Side-chain chemistry at the interface between a minibinder and methenyltetrahydrofolate cyclohydrolase

A surface that mixes nonpolar side chains with hydroxyls, charges and exposed backbone poses a chemical problem: a binder gains by shielding the nonpolar groups from water, but pays for each polar group it buries without a partner. The site studied here, formed mainly by helices and loops of methenyltetrahydrofolate cyclohydrolase from Eubacteriales, was such a surface. All structures and mutational effects were computed, and none was measured experimentally.

The target sequence was: MNQQGGFPPCTAQACMEILAYYNIDPSGKNAVVIGRSLVIGKPVAMMLLQKNATVTICHTKTKDMPSVTRRAEILIVAAGKSGVVGAEYVSPGQTVLDVGINFNDEGKMTGDVDFSAVEPIVGAITPVPGGVGTVTTSVLMAHVAEAARRALER

The starting minibinder, 72 residues long, was: RLRARILRVRVIFDGGDYYLQVRFEVGGRRYEILQPIDEITAAMIKSYSPDEMRELKDLVRRAINEVVRELQ

The binder met the target with its second and third strands, two helices and adjoining loops. Each design was made from and compared with the baseline, meaning the best design up to that point, which was initially the starting sequence.

The design Phe24Tyr + Ala63Leu + Val67Phe was expected to be a far weaker binder. In the baseline, Phe24 on the second strand lay against target Leu152. On the second helix, Ala63 grazed target Met141 and Ala145, and Val67 rested on target Ala145 and Arg149. The mutant could not be placed on the target with confidence, so its contacts were unknown. All three side chains grew, which suggested crowding, but no single mutation could be blamed.

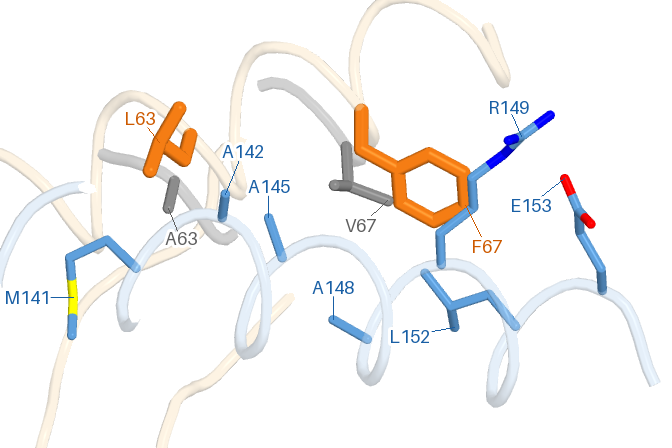
Val67Phe and Ala63Leu are shown near target Met141, Ala145 and Arg149, with old side chains in gray, new ones in orange and target residues in blue. Dashes in these pictures mark polar contacts in a single prediction; the text follows the consensus of the predictions, so the two can differ.

Tyr19Phe + Ile37Leu was predicted to be harmless but brought no gain, and was not kept. Binder position 19, on the second strand, had no lasting target contact with or without its hydroxyl. In the loop after the third strand, Leu37 covered target Leu140 as isoleucine had, so either isomer appeared adequate.

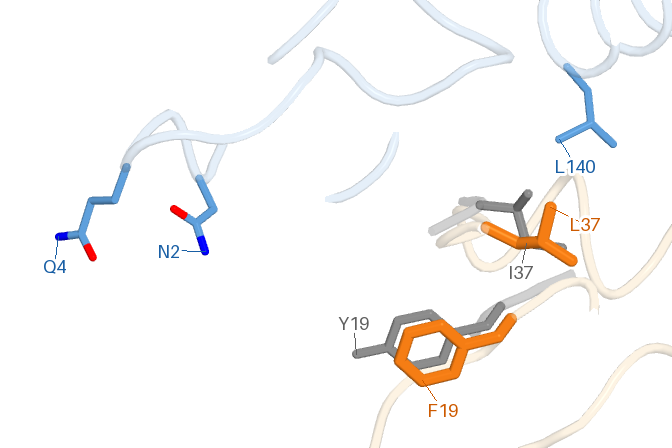
Ile37Leu and Tyr19Phe are shown with target Asn2, Gln4 and Leu140.

The predicted effect of Gln35Val + Pro36Phe + Asp38Arg was negative. On the third strand, Val35 preserved contact with target His143 and Val144, while Phe36 lost proline's faint contact with target Gln4. In the binder loop, Asp38 had formed hydrogen bonds to the backbone of target Cys10 and Thr11 and to the Thr11 side chain. Arginine stayed beside target Pro9 and Val39 but made none of these bonds. Replacing a compact acceptor with a long, positive donor was a plausible cause, although that change was not isolated.

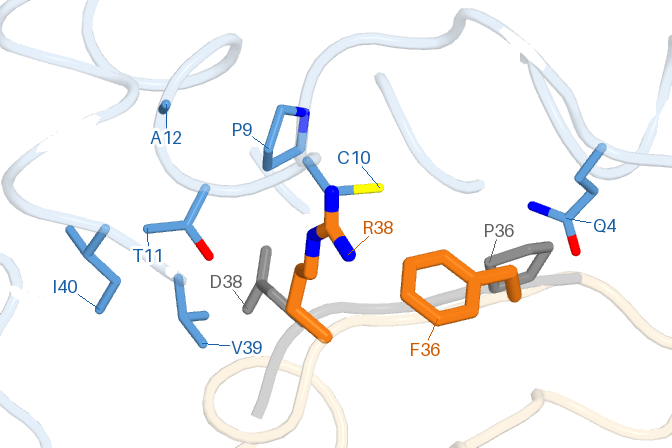
Asp38Arg and Pro36Phe are shown with target Gln4, Pro9, Cys10, Thr11 and Val39.

Val26Gln + Thr41Gln scored level with the baseline and was set aside. Gln26, on the second strand, still met target Leu152. On the first helix, Gln41 exchanged threonine's hydrogen bond to target Thr11 for one to the backbone of target Thr136, and reached target Cys10 and Leu140. Binder Phe24 gained contact with target Ala148, but binder Asp38 lost target Pro9 and its bond to the Cys10 backbone. The gains and losses may have cancelled.

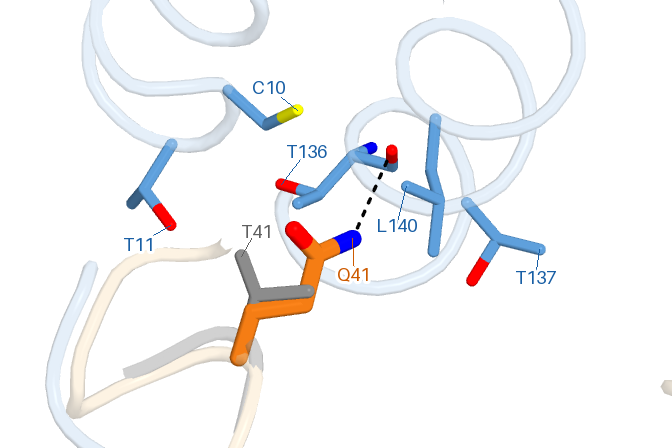
Thr41Gln is shown among target Cys10, Thr11, Thr136 and Leu140.

Ile40Val, on the first helix, had no appreciable predicted effect and was not retained. The binder's isoleucine had touched target Thr11, Ile40 and Ile101. Valine, one carbon smaller, gave up Thr11 but kept both target isoleucines, suggesting that these nonpolar partners mattered more.

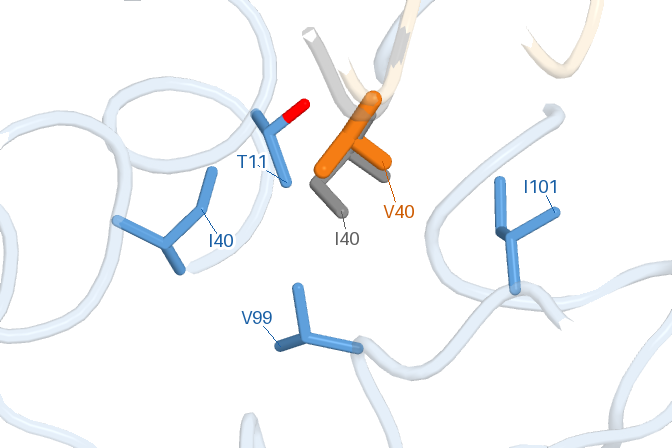
Binder Ile40Val is shown with target Thr11, Ile40, Val99 and Ile101.

Pro36Tyr + Leu59Arg was predicted to strengthen binding and became the baseline. Tyr36 settled against target Gln4, which proline had only brushed. On the second helix, Arg59 retained leucine's contact with target Met141, reached target Thr137 and formed a hydrogen bond to target Ser138. Arginine's hydrocarbon stem and polar tip seemed suited to a methionine lying beside hydroxyl groups, although either mutation could have supplied the gain.

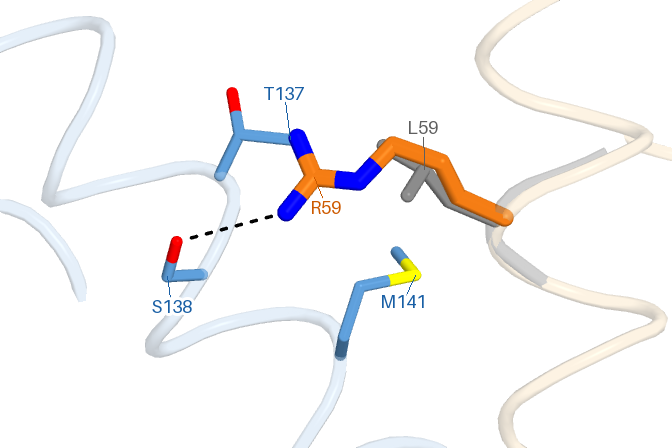
Leu59Arg is shown with target Thr137, Ser138 and Met141.

Gln35Phe scored about the same as this new baseline and was not adopted. Glutamine on the third strand already met target Phe7, His143 and Val144, and the ring added target Leu140 and Ala147. Binder Ile37, however, lost its contact with Leu140, so the ring may partly have taken over surface that was already covered.

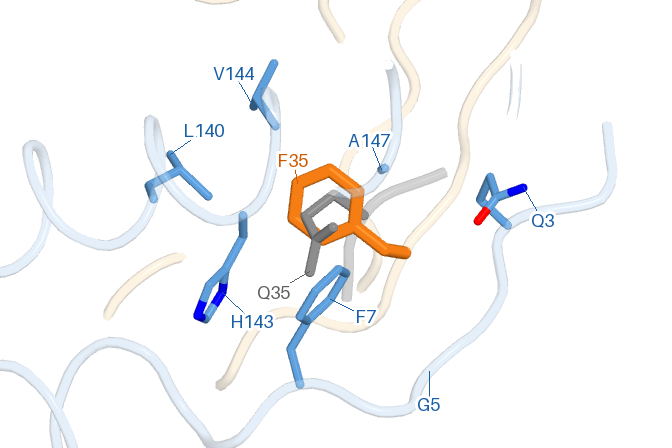
Gln35Phe is shown with target Phe7, Leu140, His143, Val144 and Ala147.

The predicted effect of Ala63Val was neutral, and alanine stayed. Valine on the second helix made definite contact with target Met141, where alanine had only skimmed that residue and target Ala145. Binder Arg59 and Val60 already lay against the methionine, perhaps leaving little to gain.

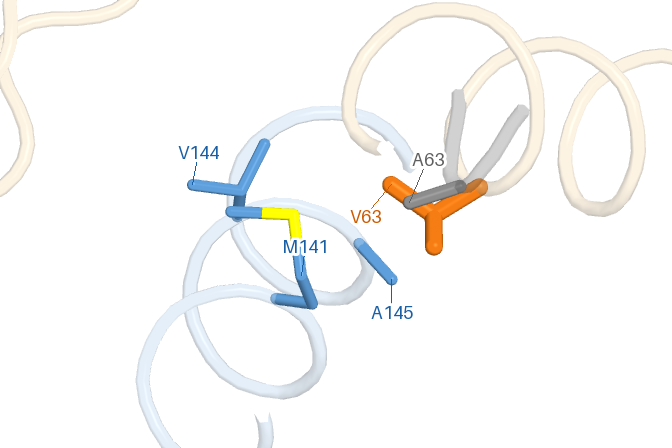
Ala63Val is shown with target Met141, Val144 and Ala145.

Asp17Asn + Glu70Asp left predicted binding essentially unchanged and was not kept. Neither residue at binder position 17, on the second strand, engaged the target consistently in this comparison. Shortening the acid at position 70, near the end of the second helix, removed its salt bridge with target Arg149. That ion pair apparently contributed little, as is common where water competes for the charges.

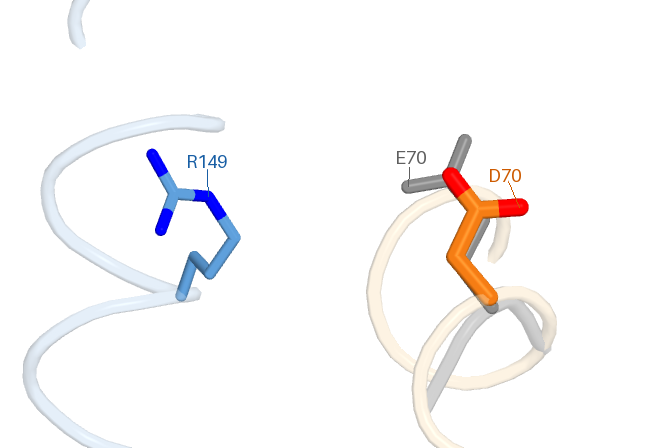
Glu70Asp is shown with target Arg149.

Glu39Trp was predicted to be neither helpful nor harmful, so the baseline stood. Both side chains, at the start of the first helix, made only glancing contact with target Val39. The large indole ring seemed to find no additional surface to bury.

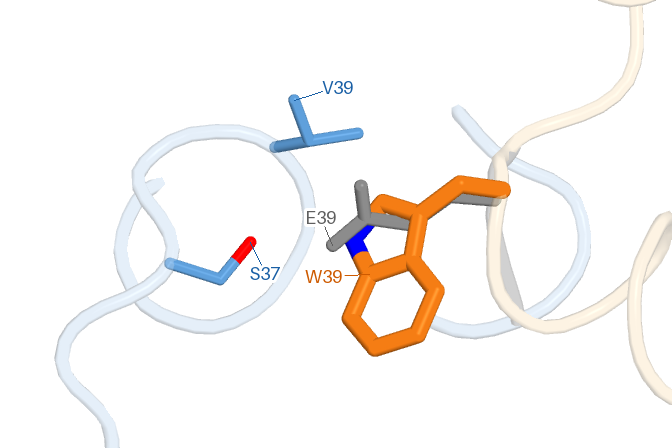
Glu39Trp is shown near target Ser37 and Val39.

Asp38Asn + Glu70Asp was predicted to weaken binding greatly. Binder Asn38 kept a hydrogen bond to target Thr11 but lost the bonds to the Cys10 and Thr11 backbone, and touched target Val39 instead of Pro9 and Ile40. Binder Thr41 lost target Thr136, while binder Leu56 gained target Met141. Asp70 retained the salt bridge with target Arg149 this time and had been tolerated earlier, so suspicion fell on Asp38Asn, though it was not tested alone. Asparagine has nearly the shape of aspartate, but its neutral amide is a poorer partner for backbone NH groups than a carboxylate.

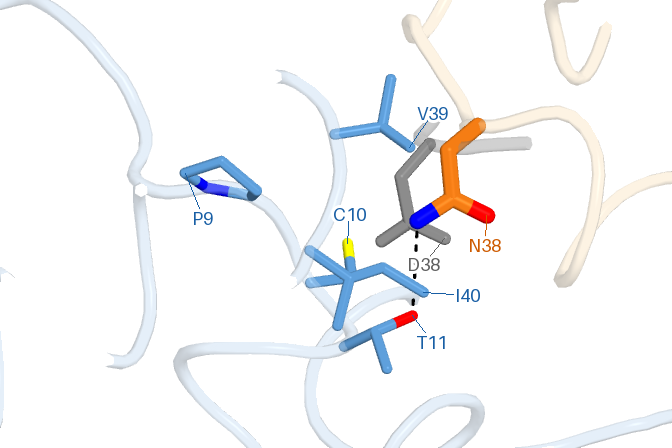
Asp38Asn is shown with target Pro9, Cys10, Thr11, Val39 and Ile40.

Tyr48Phe + Ala63Glu scored alongside the baseline and was not carried forward. In the loop after the first helix, Phe48 lost tyrosine's marginal contact with target Thr137. Binder Glu63 and Leu56 both gained contact with target Met141, whereas binder Arg59 lost target Thr137 and binder Ile64 lost target Val144. Contact appeared to have been redistributed without net benefit.

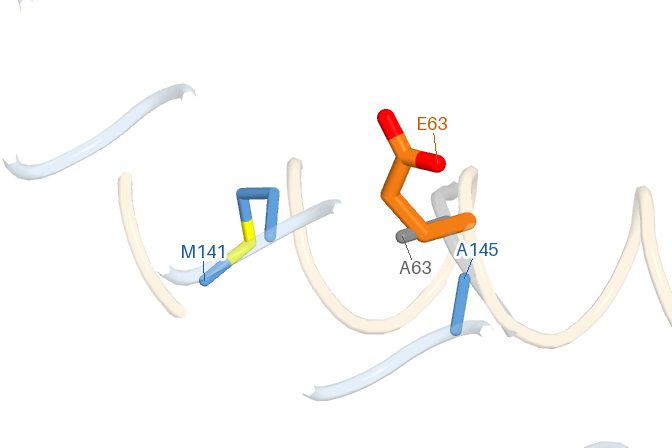
Ala63Glu is shown with target Met141 and Ala145.

Ala43Gln + Val68Leu was expected to bind about as well as the baseline, which it did not replace. Position 43 on the first helix remained at the fringe of target Phe103. On the second helix, Leu68 made fuller contact with target Leu152 than valine had, but binder Ile64 lost target Val144, possibly offsetting the added burial.

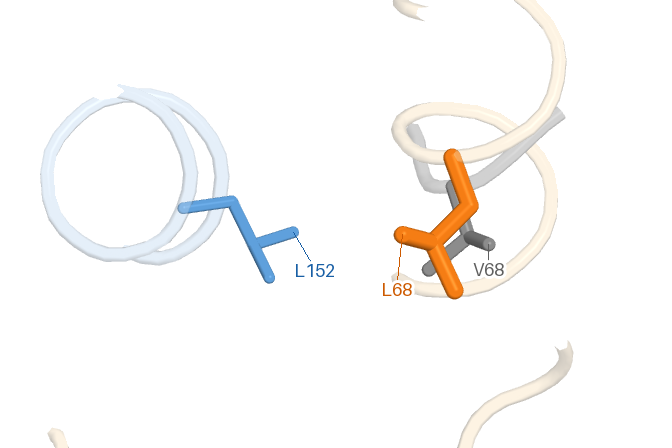
Val68Leu is shown with target Leu152.

Asp38Thr + Ile40Tyr scored far below the baseline. Binder Thr38 made none of aspartate's hydrogen bonds and touched only target Val39. Binder Tyr40 kept target Ile40 but exchanged target Ile101 for Val39. Binder Thr41 and Arg59 also lost target Thr136 and Thr137, respectively. The missing carboxylate fitted the earlier results at position 38, but the bulky ring might also have disturbed the fit, and the two effects could not be separated.

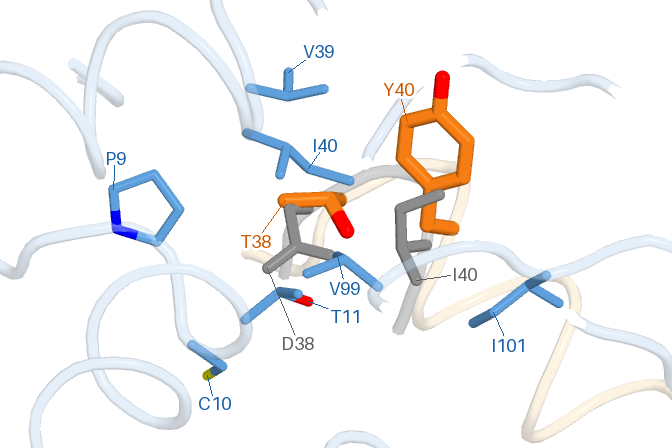
Binder Asp38Thr and Ile40Tyr are shown with target Cys10, Thr11, Val39, Ile40 and Ile101.

Arg59Tyr was predicted to be harmful, and arginine was retained. Tyrosine lay against target Thr137, Ser138 and Met141 but did not reproduce the hydrogen bond to Ser138. A new bond between binder Tyr19 and target Gln4 did not compensate. This single mutation suggested that covering the patch was not enough, and that arginine's flexible donor group or its charge mattered.

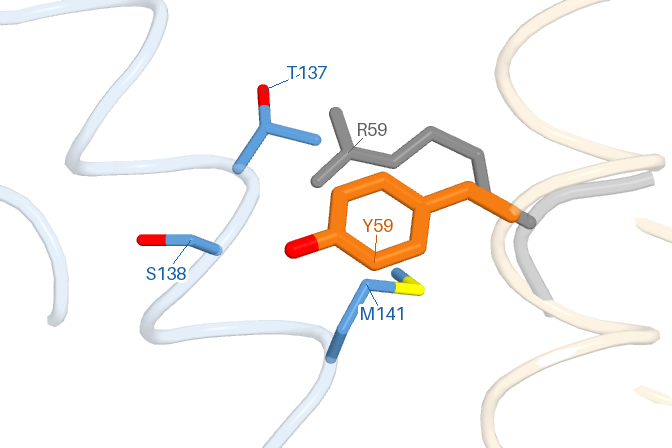
Arg59Tyr is shown with target Thr137, Ser138 and Met141.

The predicted effect of Ile40Leu was positive, and the mutation joined the baseline. Binder Leu40 kept target Ile40 and Ile101 and also reached target Val99, although binder Met44 lost contact with Ile101. Leucine has the same size as isoleucine but branches farther from the backbone, which probably fitted this aliphatic cluster better than either isoleucine or valine did.

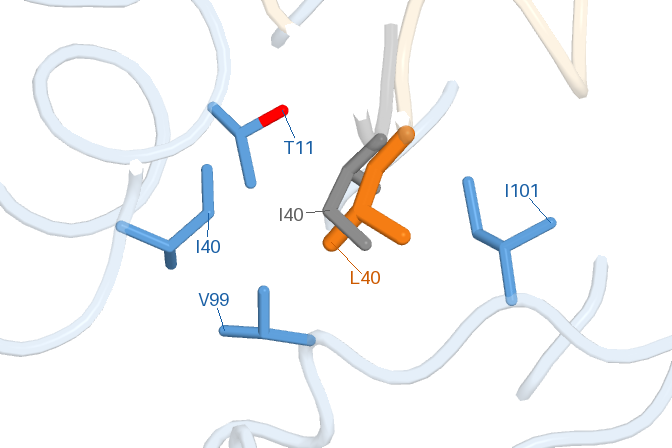
Binder Ile40Leu is shown with target Thr11, Ile40, Val99 and Ile101.

Phe24Tyr + Tyr36Trp + Ile45Leu was expected to be a stronger binder, and all three mutations were kept. Tyr36 on the third strand had only grazed target Val39 in the baseline, whereas Trp36 rested on target Pro9. Binder Tyr24 met target Ala148 and Leu152 more loosely than phenylalanine had, and position 45 on the first helix stayed at the edge of target Leu140. Binder Tyr31 lost target Ala151, and binder Gln35 lost target Val144. Aromatic rings often stack favorably on proline, which offered one explanation, but the contacts were mixed and no mutation was isolated.

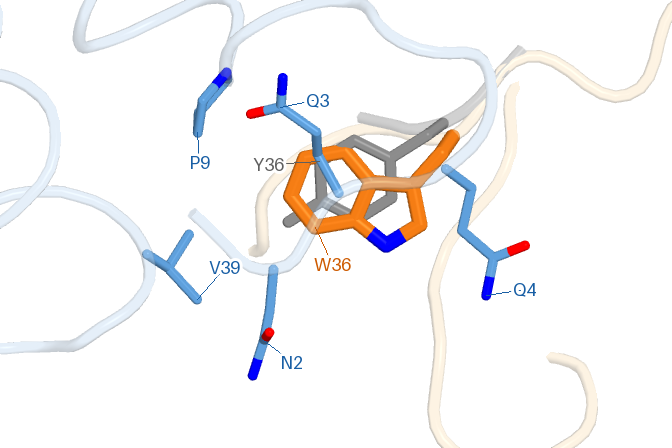
Tyr36Trp is shown with target Gln4, Pro9 and Val39.

This design was the best overall and scored far above the starting binder, from which it differed by Phe24Tyr + Pro36Trp + Ile40Leu + Ile45Leu + Leu59Arg.

Its sequence was: RLRARILRVRVIFDGGDYYLQVRYEVGGRRYEILQWIDELTAAMLKSYSPDEMRELKDRVRRAINEVVRELQ

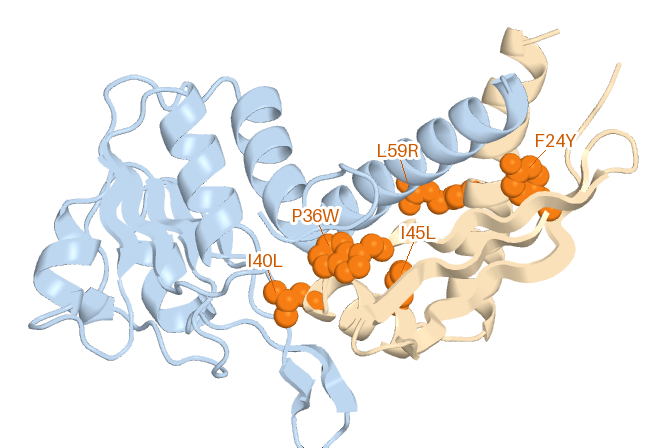
The whole final complex is shown with the target in pale blue, the binder in pale orange and the side chains that differ from the start as orange spheres.

Taken together, the predictions favored a binder that placed a few precise polar groups within a broad nonpolar face. The clearest preference was for aspartate at binder position 38, bonded to target Cys10 and Thr11, with binder Thr41 also bonding to Thr11. Arginine was favored at position 59, where it could cover target Met141 and bond to target Ser138. Leucine was preferred at position 40, against target Ile40 and Ile101, although its contact with target Val99 did not persist in the final complex. Tryptophan at position 36, over target Pro9, belonged to the best combination. Binder Leu20, Ile33, Met44, Val60, Ile64, Val67 and Leu71 supplied much of the nonpolar face along the target helix from Gly133 to Glu153, though none was tested individually.

The predictions argued against replacing binder Asp38, since every design that did so scored below its baseline, albeit always with other mutations present. They also disfavored tyrosine at position 59 and, less certainly, a ring at position 40 or simultaneous enlargement of positions 63 and 67. Larger side chains at positions 35, 39, 43 and 68 brought no predicted benefit, so matching shape and hydrogen bonding appeared to suit this target better than simply adding contact.